# Designing a nanobody against an acyl-CoA thioesterase

The target is an acyl-CoA thioesterase from Bacteroidota, possibly just one domain of it.

Target sequence: MDQFASQGIGPILFREELIYHREVRLDEYVSVKIVLTKFNLANARFSFRHDVYKEDDVKAATVNVDGAWLDIKARKLVNIPEEWYVFMQHVPKADDYEEFDAL

Starting nanobody, numbered sequentially along the chain: QVQLQESGGGLVQAGGSLRLSCAASAANLSNFVVGWYRQAPGKERAAAAAANPEGTTSAADSVKGRFTISRDNAKNTVYLQMNSLKPEDTAVYYCAAMDLLSIQPPYWGQGTQVTVSS

Backbone model:
């Protein structure tokens, strides 16, 4: 059993950009669509876009995040295990997705 | 914490079929990339099939056309339909899921044994 394979590695965000397009009232339901906009194969740094929708598919907000992976004990940026790259391959990609392979 | 529990494994003759199930608790999988991984004796664990929240699916070349991943978000359950099973499909099968909203490390089930006899 490999329940602890990911222990000691977690995400850390460097930048978060929030863009409001429409008002969302306190009692409204929202949905979020999430896509990968950038990924660096050399160090597993990532950028995600979250598009927040009101009912009727009205986009209300966009959240862009940039991040990397941290060895929690060492407090150092690290790459991810090889088997996680298959997960990253299946993350939905933005139409403008960019992939890098450079430090 | 998201917990994943696999079921449906067992012994089957070559050419047979099995359907694996993975029930999730403590979180809804609708925004997760989900997958089935397998680890044969003496080999590294490898992805067999995956599905993303938009409904796009994939399968490894070795199982393409024989294995189909699906999910039922209302039941919070992921399935792997395995047809035309071969002895080389013998492995421990793991359900795995990655939450795209929180960007956490993948969650893994405990695994279910599939044994295909010749």
């Amino acid at each position: 059993m490999d329940q602890f394979a990911s222990q000691g590695i977690g995400p850390i965000l460097f930048r978060e950009e929030l863009i409001y397009h429409r008002e969302v009232r306190l009692d409204e339901y929202v949905s979020v669509k999430i896509v990968l906009t950038k990924f660096n194969l050399a160090n597993a740094r990532f950028s995600f876009r979250h598009d927040v929708y009101k009912e009727d598919d009205v986009k209300a907000a966009t959240v862009n995040v940039d991040g990397a992976w941290l060895d929690i004990k060492a407090r150092k940026l690290v790459n991810i295990p090889e088997e996680w790259y298959v997960f990253m391959q299946h993350v939905p990609k933005a139409d403008d997705y960019e992939e890098f392979d450079a430090l | 914490q998201v917990q994943l529990q696999e079921s449906g494994g067992g012994l089957v003759q070559a050419g047979g079929s099995l359907r694996l199930s993975c029930a999730a608790s403590a979180a809804n999988l609708s925004n997760f990339v989900v997958g089935w991984y397998r680890q044969a004796p003496g080999k590294e664990r490898a992805a067999a099939a995956a599905a993303n929240p938009e409904g796009t699916t994939s399968a490894a070349d070795s199982v393409k056309g024989r294995f189909t991943i699906s999910r039922d978000n209302a039941k919070n359950t992921v399935y792997l339909q395995m047809n035309s099973l071969k002895p080389e499909d013998t492995a421990v099968y793991y359900c795995a899921a990655m939450d795209l909203l929180s960007i956490q490390p993948p969650y893994w089930g405990q695994g279910t044994q599939v044994t295909v006899s010749s």

Every structure here is a model, and every gain, loss or tie in binding is computed rather than measured.

## CDR3 and the target's strands

We begin with I103L, in the nanobody's CDR3. The isoleucine rests against three aromatic residues on the target's strands, F46, F48 and W69. The variant is predicted to bind more tightly and becomes the parent, the design we build on. Leucine keeps F46 and F48 and trades W69 for P11, while the binder's P105 loses the target's S6 and W69. Moving the branch one carbon outward probably fits this hydrophobic patch better.

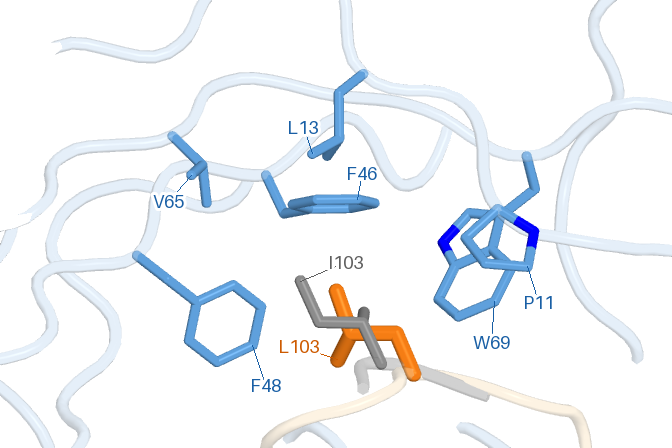
I103L, with the old side chain in gray, the new one in orange and target residues, including P11, F46, F48 and W69, in blue. Dashes in these pictures mark polar contacts in a single prediction; the text follows the consensus of the predictions, so the two can differ.

Now L103W puts a tryptophan where leucine meets the target's P11, F46 and F48. Predicted affinity decreases sharply. The indole reaches W69, M88 and V91 but gives up P11 and F46, and the binder's N52 and P53 lose the target's P92. So large a ring may shift the whole nanobody.

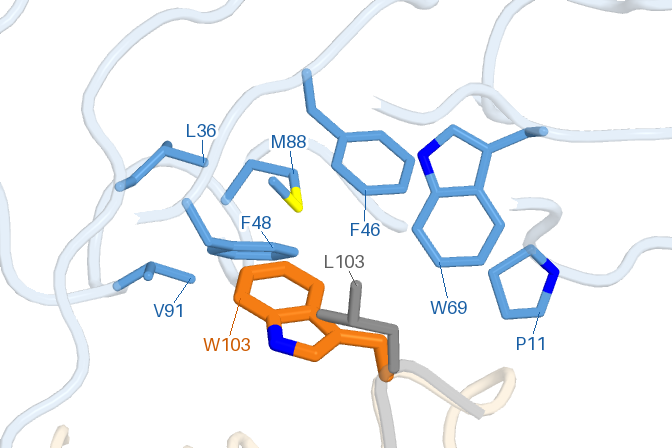
L103W amid target residues P11, F46, F48, W69, M88 and V91.

## The helix and the loop beyond it

The next variant pairs V33I in CDR1 with M98F in CDR3. In the parent, the valine touches the target's F87, H90 and V91, and the methionine touches W84 and F87. The pair ranks higher, and both mutations are carried forward. Isoleucine keeps the valine's partners, phenylalanine meets W69, F87 and M88, and the binder's Y37 gains the target's V86. Fuller hydrophobic packing around F87 is a plausible reason, though this variant cannot divide the credit.

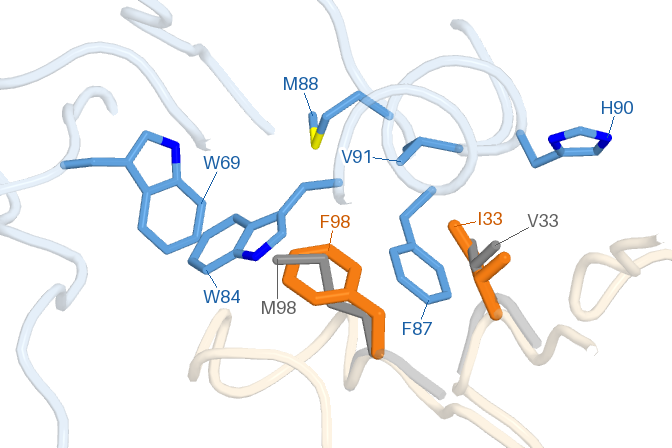
V33I and M98F with target residues W69, W84, F87, M88, H90 and V91.

In CDR2, T56V changes a threonine that has no lasting contact with the target. The ranking hardly moves, so the parent stays. Valine only grazes the target's H90, presumably burying too little surface to matter.

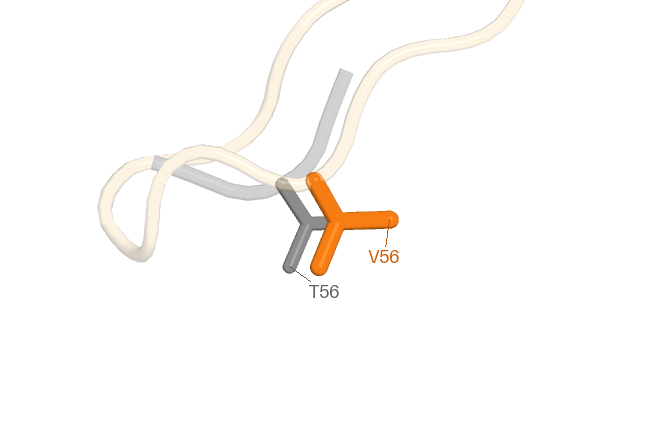
T56V, with no target residue near enough to show.

Nearby, E54D shortens a glutamate that lies against P92, in the loop following the target's helix. This variant is predicted to bind much more weakly. Aspartate no longer holds P92, and the framework loses three contacts: Y37's hydrogen bond to the backbone of target E83, R45's salt bridge with E83, and A47's packing against target V86. The charge is unchanged, so the glutamate's reach may help seat the nanobody along the helix.

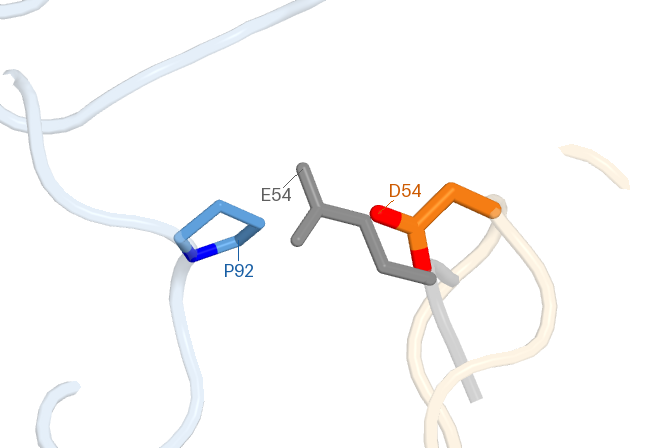
E54D beside the target's P92.

## Across the CDR loops

Another variant combines E54D with Q104G in CDR3, changing residues that touch the target's P92 and P11, respectively. It ranks far below the parent. Glycine merely brushes P11 and W84, and the P92 contact and the same three framework contacts disappear. Since E54D does comparable harm alone, we learn little about the glycine.

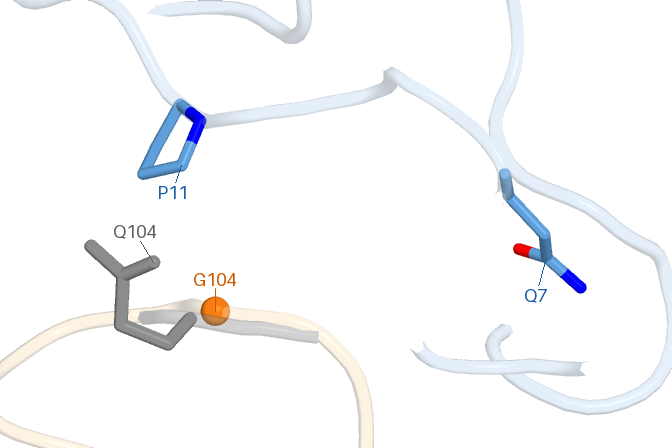
Q104G near target residues Q7 and P11.

Next come N28I, at a CDR1 position that does not engage the target, and L103P, where leucine meets the target's P11, F46 and F48. Predicted affinity falls steeply. I28 finds no partner, while proline touches F46, F48 and W69 but misses P11. Proline is the likelier culprit, since it constrains the loop and removes a backbone NH, but it is not tested alone.

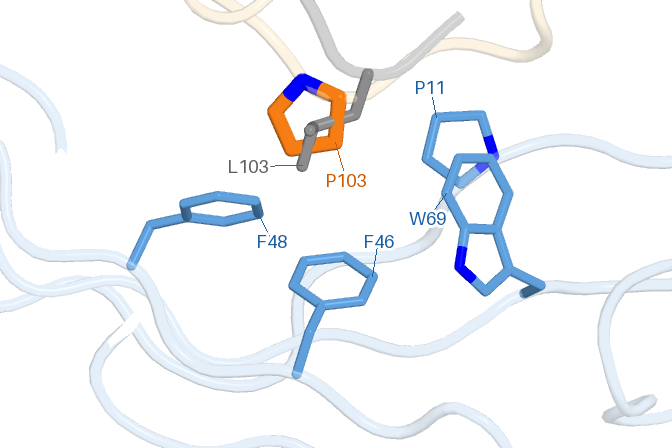
L103P with target residues P11, F46, F48 and W69.

Now we take T56N, F98M and L103F together. In the parent, T56 is free of the target, F98 touches its W69, F87 and M88, and L103 its P11, F46 and F48. The combination ranks lower. N56 skims H90, M98 keeps only F87, and F103 exchanges P11 for W69 and M88. The binder's L100 also loses the target's I34. An aromatic ring at 103 apparently cannot stand in for one at 98, although the individual effects are unresolved.

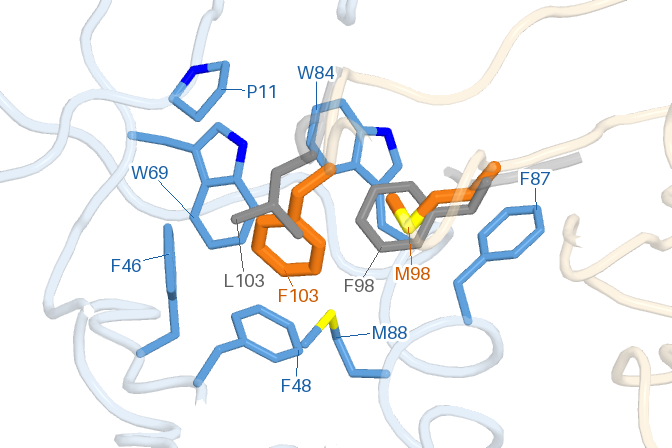
L103F and F98M among target residues P11, F46, F48, W69, F87 and M88.

With I33V and T56Y, we trim the isoleucine touching the target's F87, H90 and V91 and enlarge the unengaged threonine. Predicted affinity is essentially unchanged, and neither mutation is kept. Valine retains all three partners, and tyrosine settles against H90. Unless the two effects cancel, position 33 accepts either residue, suggesting that M98F supplied much of the earlier gain.

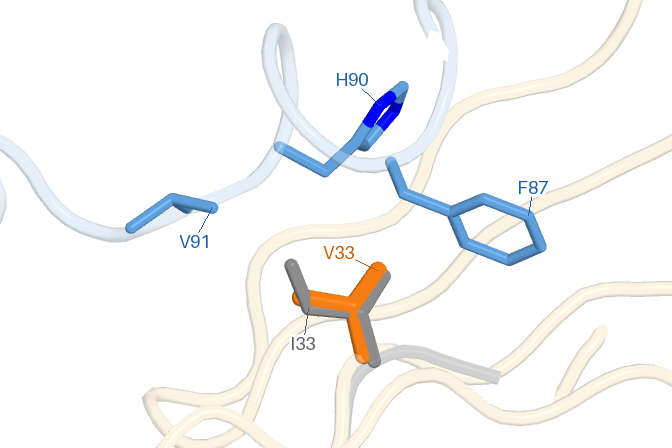
I33V facing the target's F87, H90 and V91.

In CDR1, N31L replaces an asparagine that just reaches the target's V32. The variant ranks level with the parent and is set aside. Leucine brushes V32 and I34, probably too lightly for its hydrophobicity to pay.

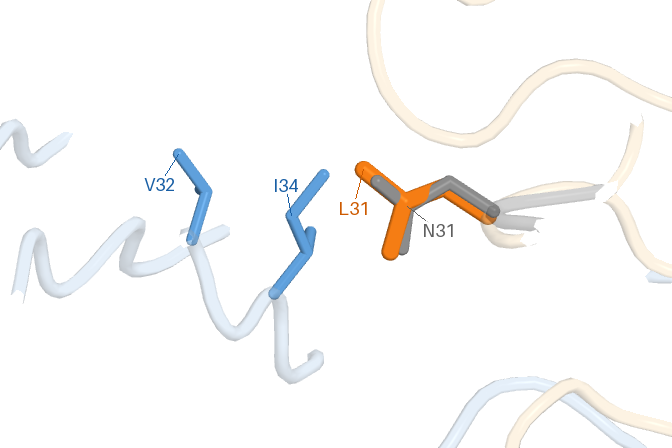
N31L next to target residues V32 and I34.

Then we combine I33V, T56V and L103F. The parent's I33 meets the target's F87, H90 and V91, its T56 has no regular partner, and its L103 meets P11, F46 and F48. The model predicts weaker binding. V33 loses V91, V56 grazes H90, and F103 adds W69, M88 and V91 while losing P11. The binder's S58 and L100 also let go of H90 and I34, respectively. Both valines have appeared in neutral variants, so suspicion falls on phenylalanine, which may crowd its neighbors as tryptophan seems to.

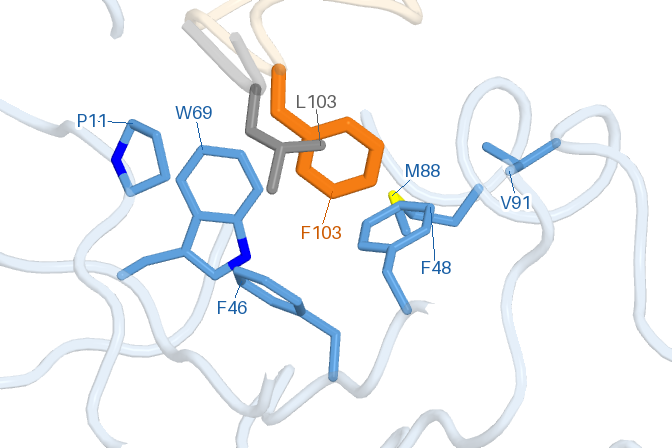
L103F with target residues P11, F46, F48, W69, M88 and V91.

I33L and P105A alter two residues facing the target's helix: the isoleucine against F87, H90 and nearby V91, and the CDR3 proline against W84. Predicted affinity decreases. Both replacements keep the same partners, so the contacts do not explain it. A poorer fit for leucine or a floppier CDR3 could be responsible.

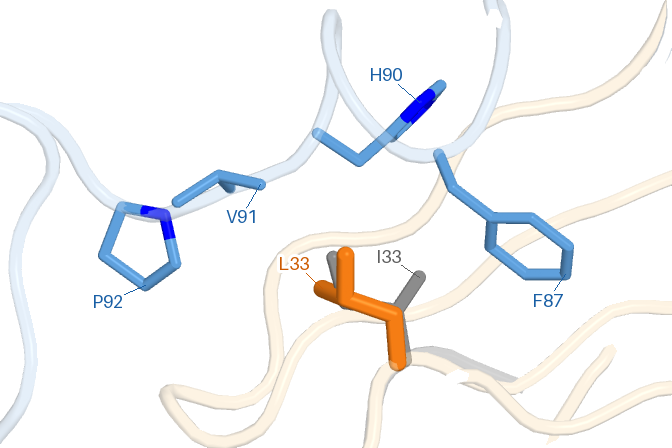
I33L beside target residues F87, H90, V91 and P92.

F98W enlarges the ring that sits against the target's W69, F87 and M88. It ranks below the parent. Tryptophan keeps all three and adds V91, so no missing partner accounts for the drop. Perhaps phenylalanine already fills the available space.

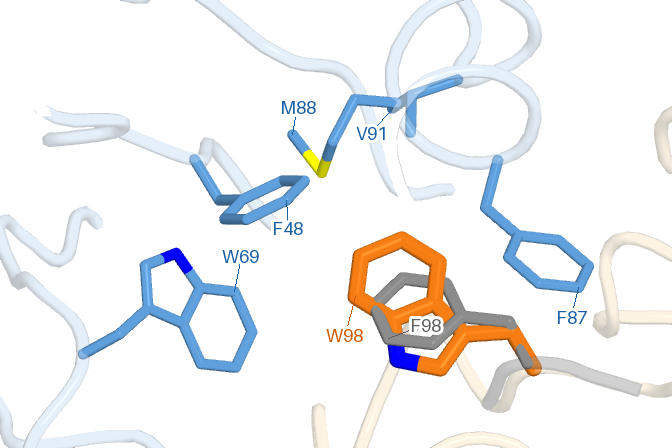
F98W with the target's F48, W69, F87, M88 and V91.

Back in CDR1, N28T swaps out an asparagine that stands clear of the target. Predicted binding holds steady, and the parent remains. Threonine makes no contact either, as we might expect outside the interface.

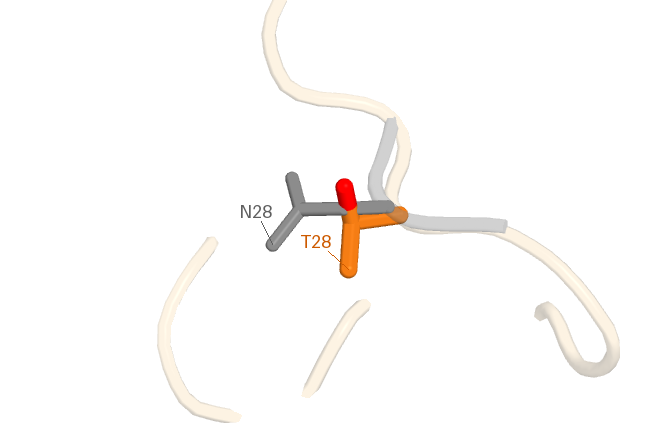
N28T, with no target residue within drawing range.

S102G removes a small CDR3 side chain that only skims the target's P11. The variant ranks much lower. Glycine has no stable contact, and the binder's F98 loses the target's M88. That seems little for so large a drop, so glycine's flexibility may be unsettling the loop that presents F98 and L103.

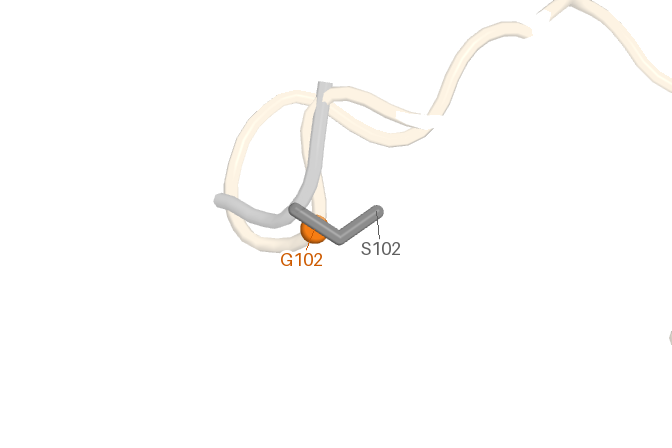
S102G, with no target residue close enough to appear.

## Along the helix face

Consider G35Y, N52D and A96Y, one in each CDR. G35 does not engage the target, N52 lies against its H90 and hydrogen-bonds to that residue's backbone, and A96 touches its F87. The trio is predicted to bind far more weakly. Y35 contacts F87 and H90 and bonds to F87's backbone, but D52 touches only P92, and Y96 just grazes E83. The binder's I33 and Y37 lose F87, and Y37 loses its bond to E83. Two tyrosines may leave too little room for the helix, and aspartate cannot donate a hydrogen bond as asparagine does.

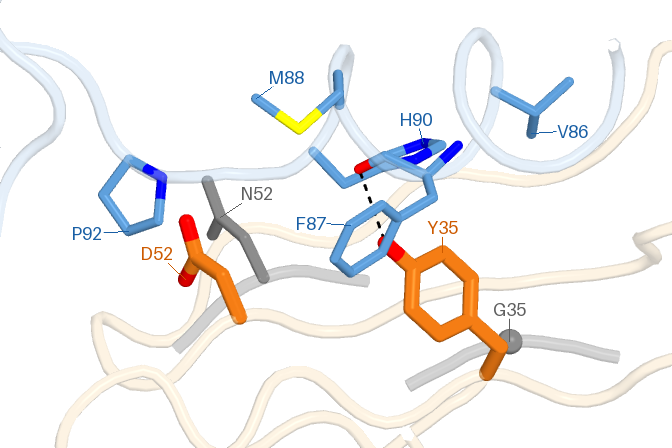
N52D and G35Y with target residues V86, F87, M88, H90 and P92.

F98M, S102N and L103I restore two starting residues and change the serine between them. In the parent, F98 meets the target's W69, F87 and M88, S102 brushes P11, and L103 meets P11, F46 and F48. The ranking goes down. Methionine keeps the ring's partners, N102 loses touch with the target, and isoleucine trades P11 for W69. Undoing earlier substitutions probably explains this, leaving asparagine's share unknown.

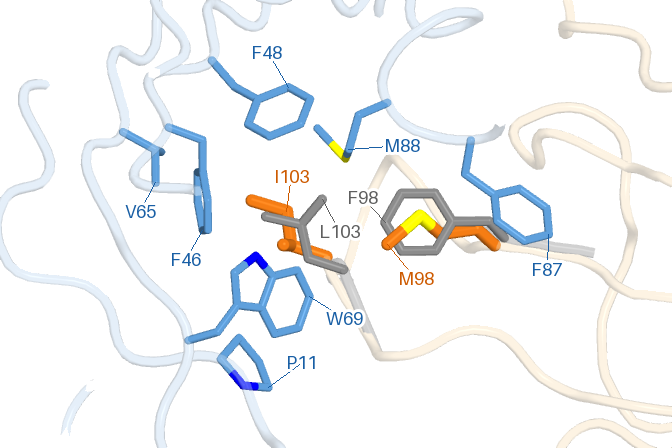
L103I and F98M with target residues P11, F46, F48, W69, F87 and M88.

Now three serines change, in S30D, S58Y and S102T. S30 has no target partner, S58 in CDR2 touches and hydrogen-bonds to the target's H90, and S102 brushes its P11. Predicted affinity increases, and this variant becomes the parent. D30 remains unengaged and T102 still just reaches P11, while Y58 gives up the hydrogen bond and spans V86 and H90. The binder's I33, A50 and N52 lose their packing against H90. Tyrosine's broad cover of the helix is the most visible explanation, but none of the three is isolated.

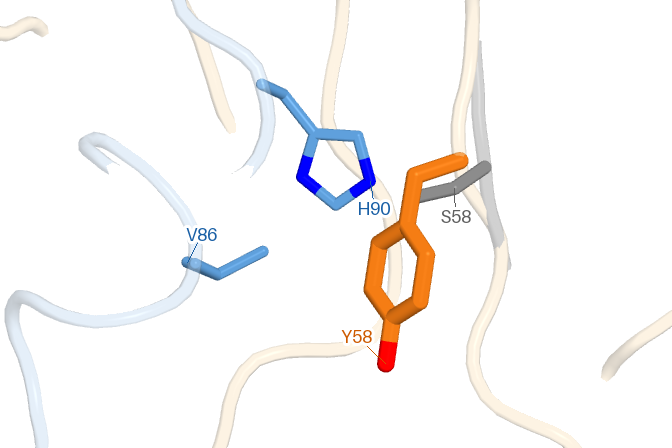
S58Y against the target's V86 and H90.

## What this target wants

That variant is the best overall. It carries S30D, V33I, S58Y, M98F, S102T and I103L, ranks far above the starting nanobody, and has a confidently modelled interface.

Final sequence: QVQLQESGGGLVQAGGSLRLSCAASAANLDNFIVGWYRQAPGKERAAAAAANPEGTTYAADSVKGRFTISRDNAKNTVYLQMNSLKPEDTAVYYCAAFDLLTLQPPYWGQGTQVTVSS

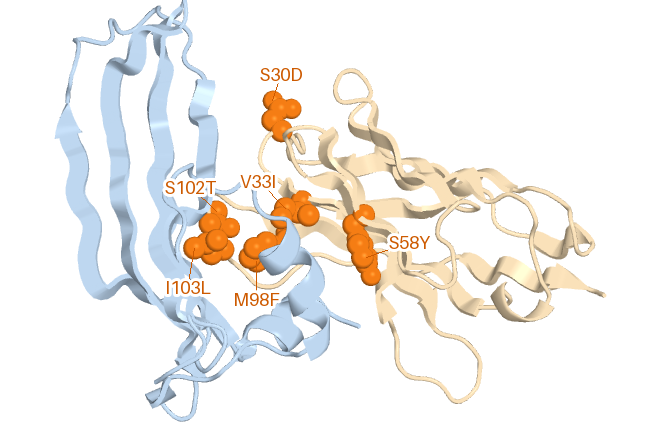
The final complex, with the target in pale blue, the binder in pale orange and side chains that differ from the start as orange spheres.

The predictions favor well-fitted hydrophobic side chains on two neighboring surfaces. On the target's strands, they prefer leucine at binder position 103, against P11, F46 and F48, with a backbone hydrogen bond to W69 in the final model. The binder's L100 and L101 cover the target's I34.

On the helix, they favor phenylalanine at 98 against the target's F87 and M88, isoleucine or valine at 33, and probably tyrosine at 58 across V86 and H90. The binder's P105 and P106 rest on the target's W84. Polar anchors are worth preserving at both ends: the binder's Y37 and R45 on the target's E83, and N52 on the backbone of H90. Position 54 prefers glutamate, long enough to reach the target's P92, and 102 accepts serine or threonine.

The predictions argue against tryptophan at 98 or 103, aspartate at 54 and glycine at 102. On evidence from combined mutations only, they also discourage phenylalanine or proline at 103 and tyrosines at 35 and 96. Positions 28, 31 and 56 appear to offer little. Against this target, touching more residues does not by itself raise predicted affinity, and the shape of the side chain seems to matter more.